Nanobody mutations against a Parcubacteria plasmid stabilization protein

The target was a plasmid stabilization system protein, or possibly one domain of it, from an unclassified member of the Parcubacteria group. The site spanned a helical surface and neighbouring strands, mixing hydrophobic and polar side chains. Nothing was tested at the bench: structures and outcomes alike were computed.

Target sequence: MAKWTIILSPLAIGHFNDLQPKQRQIIAHAIDRMHDNPFIGDVKALQGKEWKGRYRKRVGRFRIIFIPYQKILHIKISAIVMRSEQTYW

Starting nanobody sequence: EVQLLESGGGLVQPGGSLRLSCAASGRKIRDFNMAWFRQAPGKERELVSEITIIGRITYADSVKGRFTISRDNSKNTLYLQMNSLKPEDTAVYYCNARQNLLGGAEHYWGQGTLVTVSS

Predicted starting complex, target first:
């Protein structure tokens, strides 16, 4: 089975480390499962020209914003933000 | 660039314990997948344990249940608790920081610390 390599952006690392411990565990589990398949679960392609190729994965109150690079099987996680908050890039 | 300095190695009897430390400077270890590797004389360097940025921990089968990896981001230090040591654990232990990049990875290595389990 193909495995995806996961890269967290500096912003996403900050977001992850700012999570409360219980939420951090939940988000870590969700990210870990992305190694096998990033598109399982509540995943939706983001709309708009500036978001082309970007997806969001909903995990409880949070969204994981990511970019899959299928040719090299890499996933860049660009942000981990609460739902209904503006994405801050 | 991150600089890594291992300590805590030494001579120990079979069944004994040691705790290795890897002090990092230059950059924060929370930004890396951190790992311990070891290399015995005449053998290839092998992964012992890894703790990723998100906290996922893996162990080589040969050390599961005996070794525990941990990190303290506030002290910028990685640890390896080694219990129930065996002569086969004798090796130079290396701290490693890995940064995944698109299309590859960068590795930073410490100088190593020698662990000798003597019988």
């Amino acid at each position: 089975m193909a495995k995806w390599t996961i890269i967290l952006s500096p912003l996403a690392i900050g977001h992850f480390n700012d999570l409360q411990p219980k939420q951090r565990q939940i988000i870590a589990h969700a990210i870990d499962r992305m190694h096998d398949n990033p598109f399982i679960g509540d995943v939706k392609a983001l709309q708009g020209k500036e978001w082309k190729g970007r997806y969001r994965k909903r995990v409880g109150r949070f969204r994981i914003i990511f970019i899959p690079y299928q040719k090299i099987l890499h996933i860049k996680i660009s942000a981990i933000v609460m739902r209904s908050e503006q994405t801050y890039w | 660039e991150v600089q890594l300095l291992e300590s805590g190695g030494g001579l120990v009897q079979p069944g004994g314990s040691l705790r290795l430390s890897c002090a990092a400077s230059g950059r924060k270890i929370r930004d890396f997948n951190m790992a311990w590797f070891r290399q015995a004389p005449g053998k290839e360097r092998e992964l012992v344990s890894e703790i990723t940025i998100i906290g996922r921990i893996t162990y080589a089968d040969s050390v599961k249940g005996r070794f525990t990896i941990s990190r303290d981001n506030s002290k910028n230090t990685l640890y390896l608790q080694m219990n129930s040591l065996k002569p086969e654990d004798t090796a130079v232990y290396y701290c490693n920081a890995r940064q995944n990049l698109l299309g590859g990875a960068e590795h930073y290595w410490g100088q190593g610390t020698l662990v000798t389990v003597s019988s």

Numbering is sequential along each chain, not by an antibody scheme, and all mutations were in the nanobody. Initially, in CDR2, Ile53 rested on target Ile13, Ile54 lay against target Phe16, Ala28, Ile31 and Asp32, and Arg56 formed a salt bridge with that aspartate. In CDR3, Leu102 contacted target Ile7, Tyr69, Ile72 and His74, while Asn100 and Gly103 hydrogen-bonded to target Ile6 and His74, respectively. This design was the first running best.

(1) Asp31 to Ile with Ile53 to Val underperformed the running best in silico. Asp31, in CDR1, had only grazed target Ile13, while Ile53 sat against it. The mutant could not be placed reliably on the target. Shortening residue 53 may have weakened a hydrophobic contact, but the two effects could not be separated.

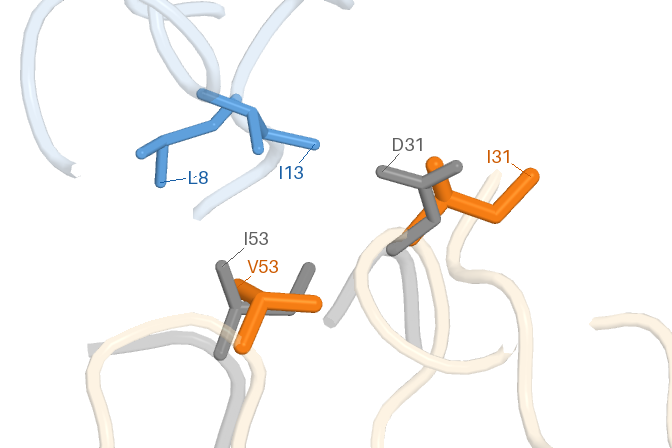
Ile53 to Val and Asp31 to Ile near target Leu8 and Ile13, with old side chains gray, new ones orange and target residues blue. Dashes in these pictures mark polar contacts in a single prediction; the text counts only contacts that most of the models share.

(2) Arg30 to Ser, Ile54 to Leu and Gly104 to Pro made predicted binding much weaker, and no dependable complex emerged. Arg30 had brushed target Ile13 and Asn17, and Gly104 target His74. Leucine branches differently from isoleucine, which could have altered the fit around target Phe16, and proline could have strained CDR3.

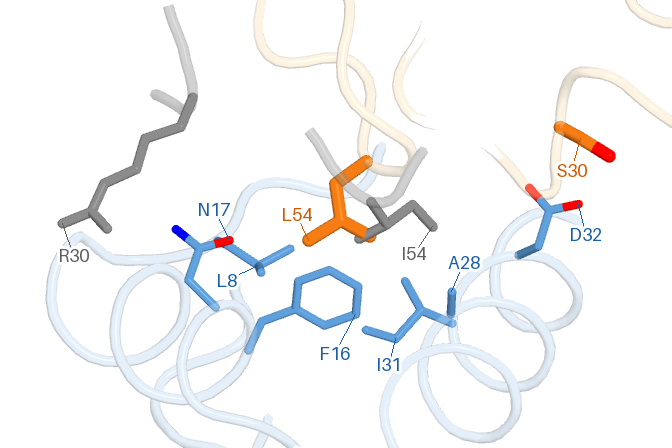
Ile54 to Leu and Arg30 to Ser beside target Phe16, Asn17, Ala28 and Ile31.

(3) Leu101 to Lys with Leu102 to Lys gave a large predicted loss, leaving the binding mode uncertain. Leu101 had been peripheral, but Leu102 had nestled among target Ile7, Tyr69, Ile72 and His74. That largely nonpolar patch probably accommodated a charge poorly.

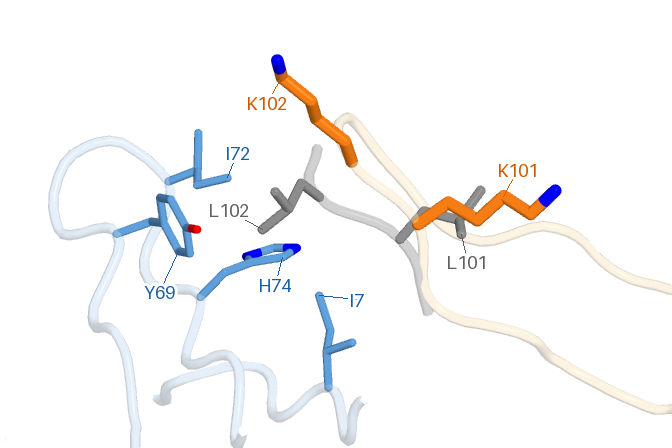
Leu101 and Leu102 to Lys, overlaid on the earlier pose, with target Ile7, Tyr69, Ile72 and His74.

(4) Asn33 to Asp with Leu101 to Glu was more likely to bind, by the model, and became the running best. Residue 33, in CDR1, had no stable target contact in either form, and Glu101 skimmed target Ile7 and His74 as leucine had. Asn100 lost its hydrogen bond to the backbone of target Ile6. These contacts did not explain the gain.

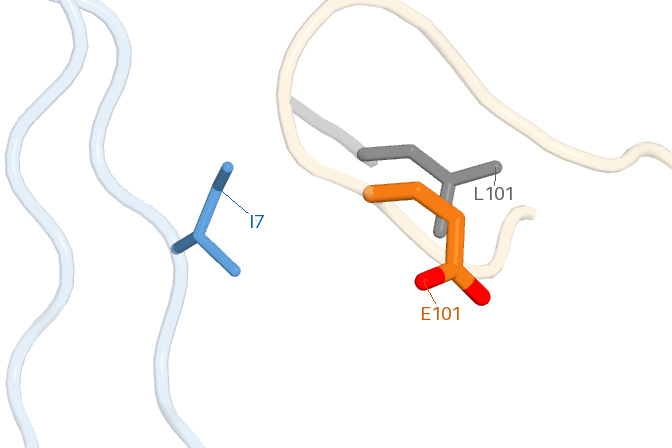
Leu101 to Glu beside target Ile7.

(5) With Leu102 to Asp and Ala105 to Ser, the modelled interface deteriorated sharply and no reliable placement was found. Ala105 had made no lasting contact, whereas Leu102 had lain against target Ile7, Tyr69 and His74. Replacing that leucine with a short carboxylate, which is costly to remove from water, was the likelier cause.

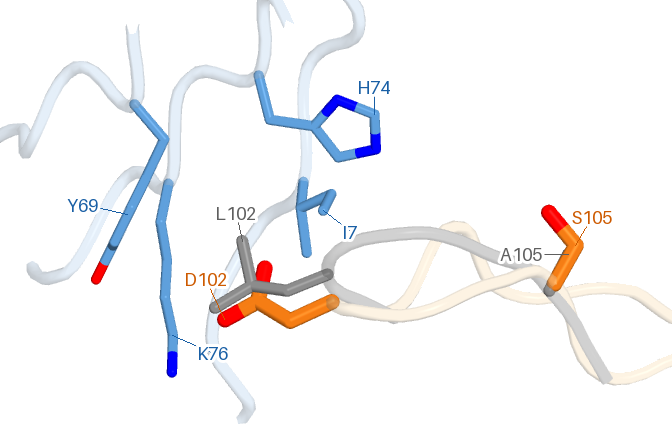
Leu102 to Asp and Ala105 to Ser, overlaid on the earlier pose, with target Ile7, Tyr69, His74 and Lys76.

(6) Ile54 to Thr with Leu102 to Met weakened predicted binding. Met102 kept leucine's partners. Thr54 still met target Phe16, Ala28 and Ile31 and added a hydrogen bond to target Asp32, but no longer reached target Leu8. The new bond may not have repaid the lost hydrophobic surface, although methionine could also have contributed.

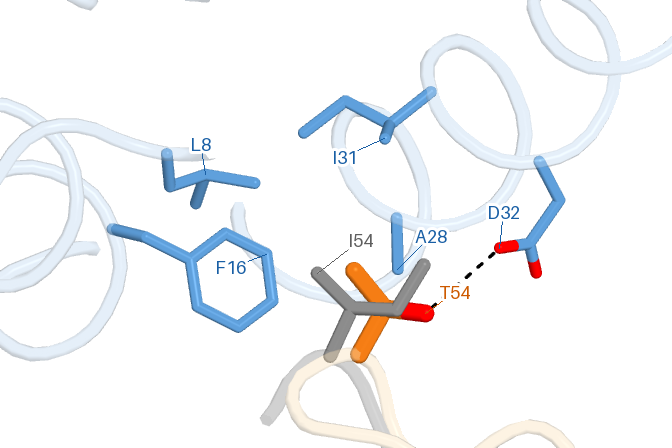
Ile54 to Thr among target Leu8, Phe16, Ala28, Ile31 and Asp32.

(7) Arg30 to Asn, Ile54 to Trp and Asn100 to Ser together outperformed the running best in silico and were carried forward. Trp54 kept isoleucine's partners and extended to target Ile6 and Asp32, suggesting that this hydrophobic pocket had room for a large ring. Where Arg30 had made only glancing contact, Asn30 settled against target Asn17 and hydrogen-bonded to it through its own backbone. Asp31 also bonded to target Asn17. Ser100 moved onto target Ile7, which Leu102 left. No single mutation could be credited.

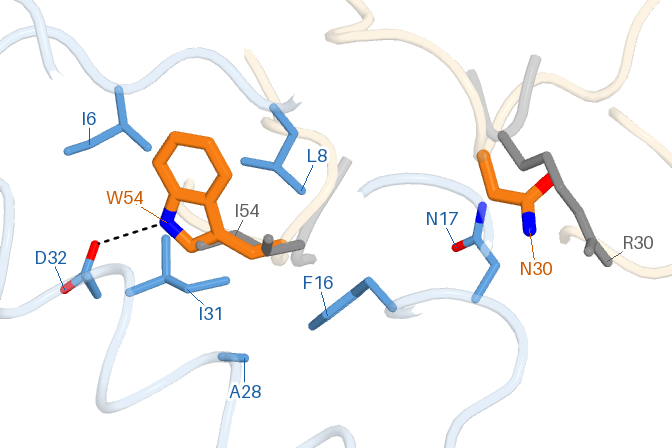
Ile54 to Trp and Arg30 to Asn with target Ile6, Leu8, Phe16, Asn17, Ile31 and Asp32.

(8) Trp54 to Val with Ser100 to Asn was far less likely to bind, by the model. Val54 retained target Phe16, Ala28 and Ile31 but lost Ile6, Leu8 and Asp32, and Asn100 only skirted the strand around target Ile7. Both CDR1 hydrogen bonds to target Asn17 disappeared. Leu102 regained target Ile7 and Ile72, and Gly103 bonded to target His74, but this apparently did not compensate for an underfilled pocket and a looser CDR1.

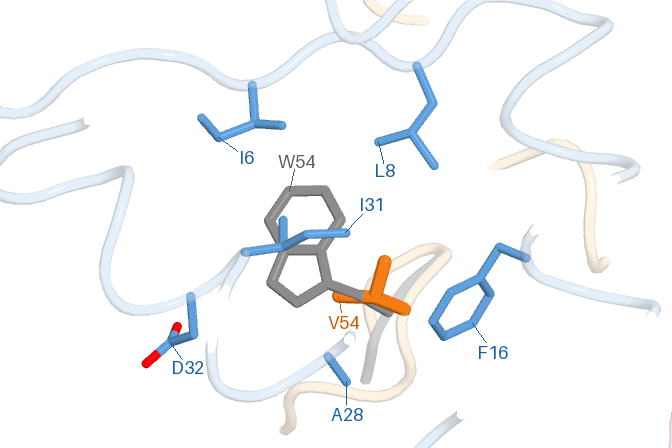
Trp54 to Val among target Ile6, Leu8, Phe16, Ala28, Ile31 and Asp32.

(9) Asp31 to Asn with Glu106 to Arg produced a large predicted gain and became the running best. Asn31 stayed against target Ile13 but lacked aspartate's hydrogen bond to target Asn17, and Ser100 eased away from target Ile7. Residue 106, in CDR3, had no persistent contact before or after. The contacts did not account for the result. A neutral amide may have been easier to seat beside isoleucine, or the removal of two negative charges may have acted indirectly.

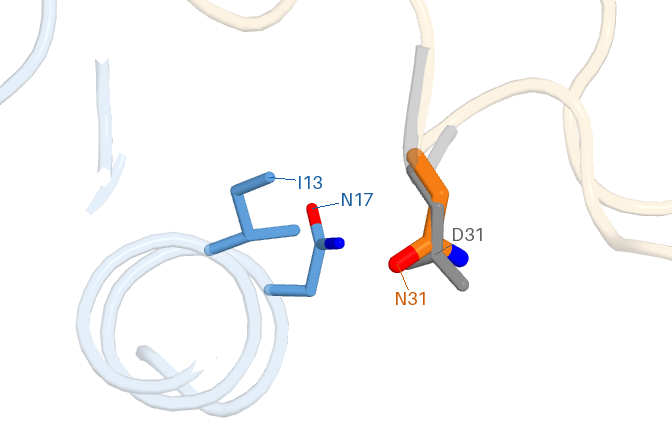
Asp31 to Asn beside target Ile13 and Asn17.

(10) Predicted binding was much weaker after Asn31 to Thr and Leu102 to Lys, with no trustworthy pose. Asn31 had rested on target Ile13, and Leu102 on target Tyr69 and His74. The result echoed mutant 3 and again suggested that charge at 102 was unwelcome, though threonine's share was unknown.

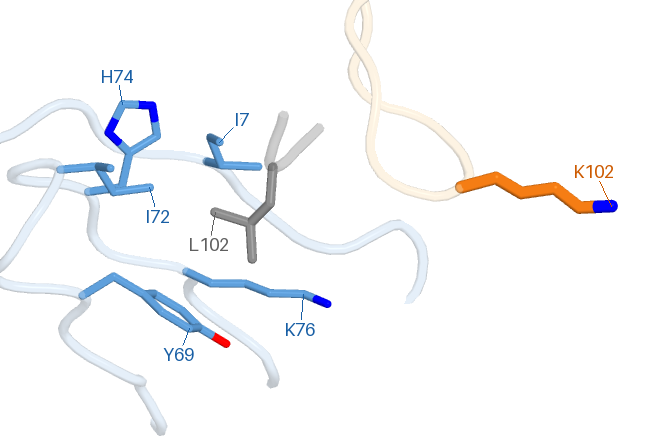
Leu102 to Lys, overlaid on the earlier pose, with target Ile7, Tyr69, Ile72, His74 and Lys76.

(11) Asn30 to Ala, Trp54 to Arg and Leu102 to Ile underperformed badly in silico, and the complex was unresolved. All three replaced contacting residues: Asn30 at target Asn17, Leu102 at target Tyr69 and His74, and Trp54, which both filled the pocket and hydrogen-bonded to target Asp32 in the running best. Arginine could in principle pair with that aspartate, but would plausibly have brought its charge into hydrophobic surroundings.

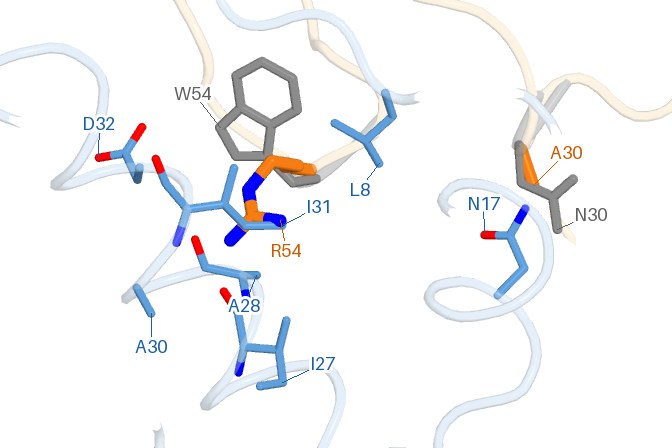
Trp54 to Arg and Asn30 to Ala, overlaid on the earlier pose, with target Leu8, Asn17, Ala28, Ile31 and Asp32.

(12) Arg56 to Tyr with Leu102 to Ile brought a steep predicted loss and no credible placement. Arg56 had lain against target Asp32 and His35, forming a salt bridge with the former that tyrosine cannot supply. Isoleucine kept position 102 hydrophobic, but its branch near the backbone may have fitted target Tyr69 and His74 less well.

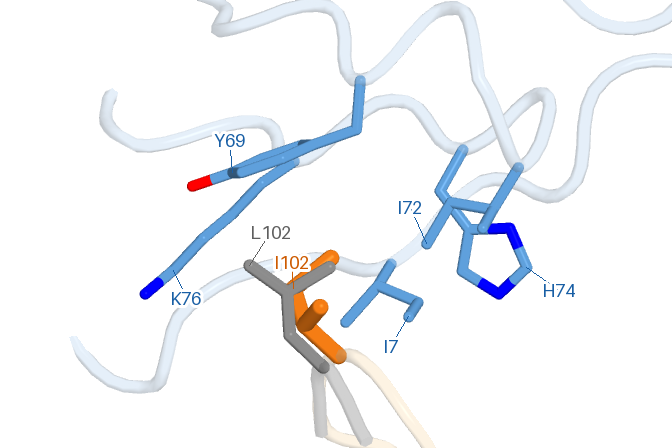
Leu102 to Ile with target Ile7, Tyr69, Ile72, His74 and Lys76.

(13) The modelled interface deteriorated severely with Asn30 to Pro and Glu101 to Val, and the nanobody's position became uncertain. Glu101 had scarcely met target Ile7, whereas Asn30 had held target Asn17 through packing and a backbone hydrogen bond. Proline lacks a backbone NH and restricts loop shape, so it may have disrupted that arrangement.

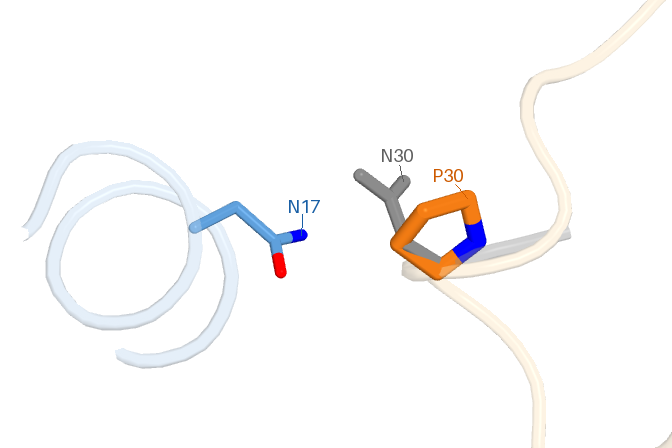
Asn30 to Pro, overlaid on the earlier pose, beside target Asn17.

(14) Asn30 to Ile with Leu102 to Pro was much less likely to bind, by the model, which settled on no clear pose. Isoleucine put a nonpolar group where asparagine had met polar target Asn17. Proline removed the reach that had brought leucine to target Tyr69 and His74. Either could have been responsible.

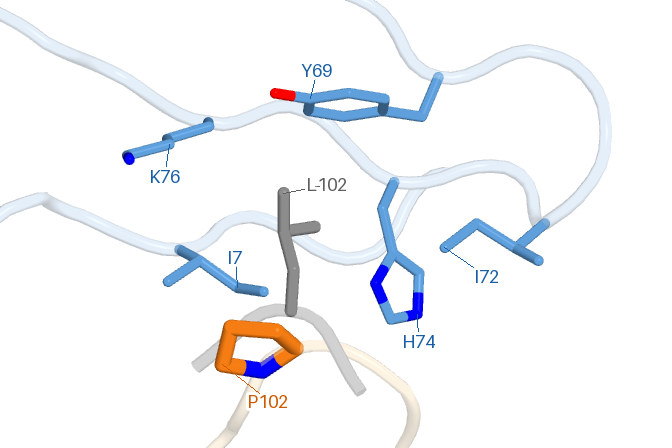
Leu102 to Pro with target Ile7, Tyr69, Ile72, His74 and Lys76.

(15) Asn31 to Ser with Trp54 to Tyr left predicted binding about the same, so the running best was retained. Tyr54 covered target Ile6, Leu8, Phe16, Ala28 and Ile31 as tryptophan had, but traded contact and a hydrogen bond with target Asp32 for both with target His35. Ser31 had a lighter hold on target Ile13, and Arg56 no longer packed against target Asp32. The pocket seemed to accept either aromatic ring.

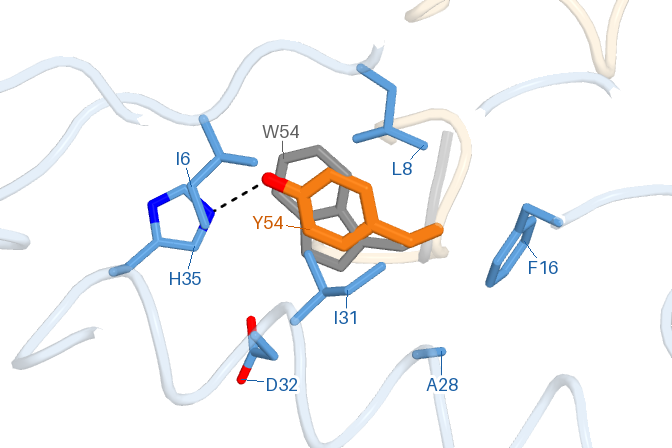
Trp54 to Tyr among target Ile6, Leu8, Phe16, Ile31, Asp32 and His35.

(16) Asn30 to Ser, Ser100 to Asn and Glu101 to Leu resulted in far weaker predicted binding. Ser30 only grazed target Ile13 and Asn17, without the backbone hydrogen bond, and Asn31 lost its packing on target Ile13. Asn100 recovered the bond to the backbone of target Ile6, while Leu101 remained peripheral. As in mutant 8, a looser CDR1 appeared to matter more than a gain in CDR3.

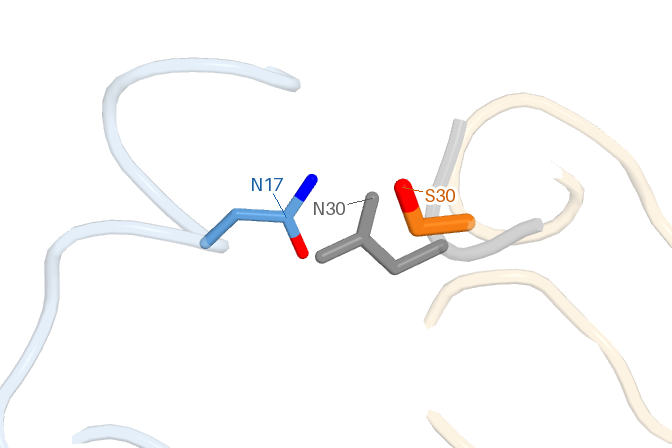
Asn30 to Ser beside target Asn17.

The best design overall was mutant 9, which had a confidently modelled interface and far outperformed the start in silico. It carried Arg30 to Asn, Asp31 to Asn, Asn33 to Asp, Ile54 to Trp, Asn100 to Ser, Leu101 to Glu and Glu106 to Arg.

Final nanobody sequence: EVQLLESGGGLVQPGGSLRLSCAASGRKINNFDMAWFRQAPGKERELVSEITIWGRITYADSVKGRFTISRDNSKNTLYLQMNSLKPEDTAVYYCNARQSELGGARHYWGQGTLVTVSS

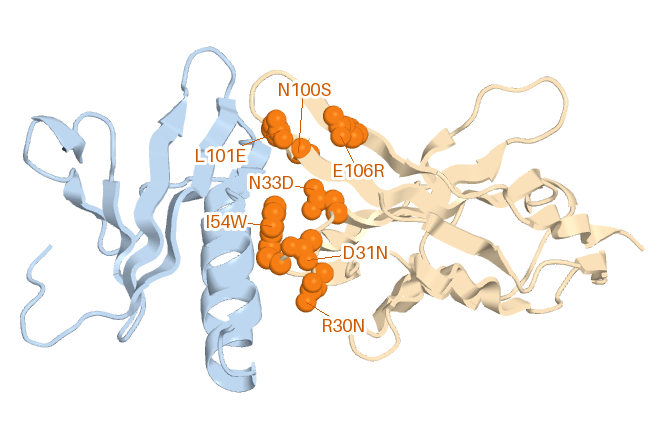
The final complex, with the target pale blue, the nanobody pale orange and side chains that differ from the start as orange spheres.

Because mutations were always combined, preferences at single positions were inferred. The predictions favored a large aromatic residue at nanobody position 54, tryptophan or tyrosine, filling the pocket formed by target Ile6, Leu8, Phe16, Ala28 and Ile31 and hydrogen-bonding at its rim. They also favored Arg56 paired with target Asp32, Asn30 against target Asn17, and Ile53 with a small neutral polar residue at 31 against target Ile13. Leucine was preferred at 102, against target Tyr69 and His74; every mutant that replaced it fared worse, even with methionine or isoleucine. Asp33, Glu101 and Arg106 accompanied predicted gains without firm contacts. The predictions argued against small or charged residues at 54, charge or proline at 102, and trading the CDR1 hold on target Asn17 for extra CDR3 hydrogen bonds.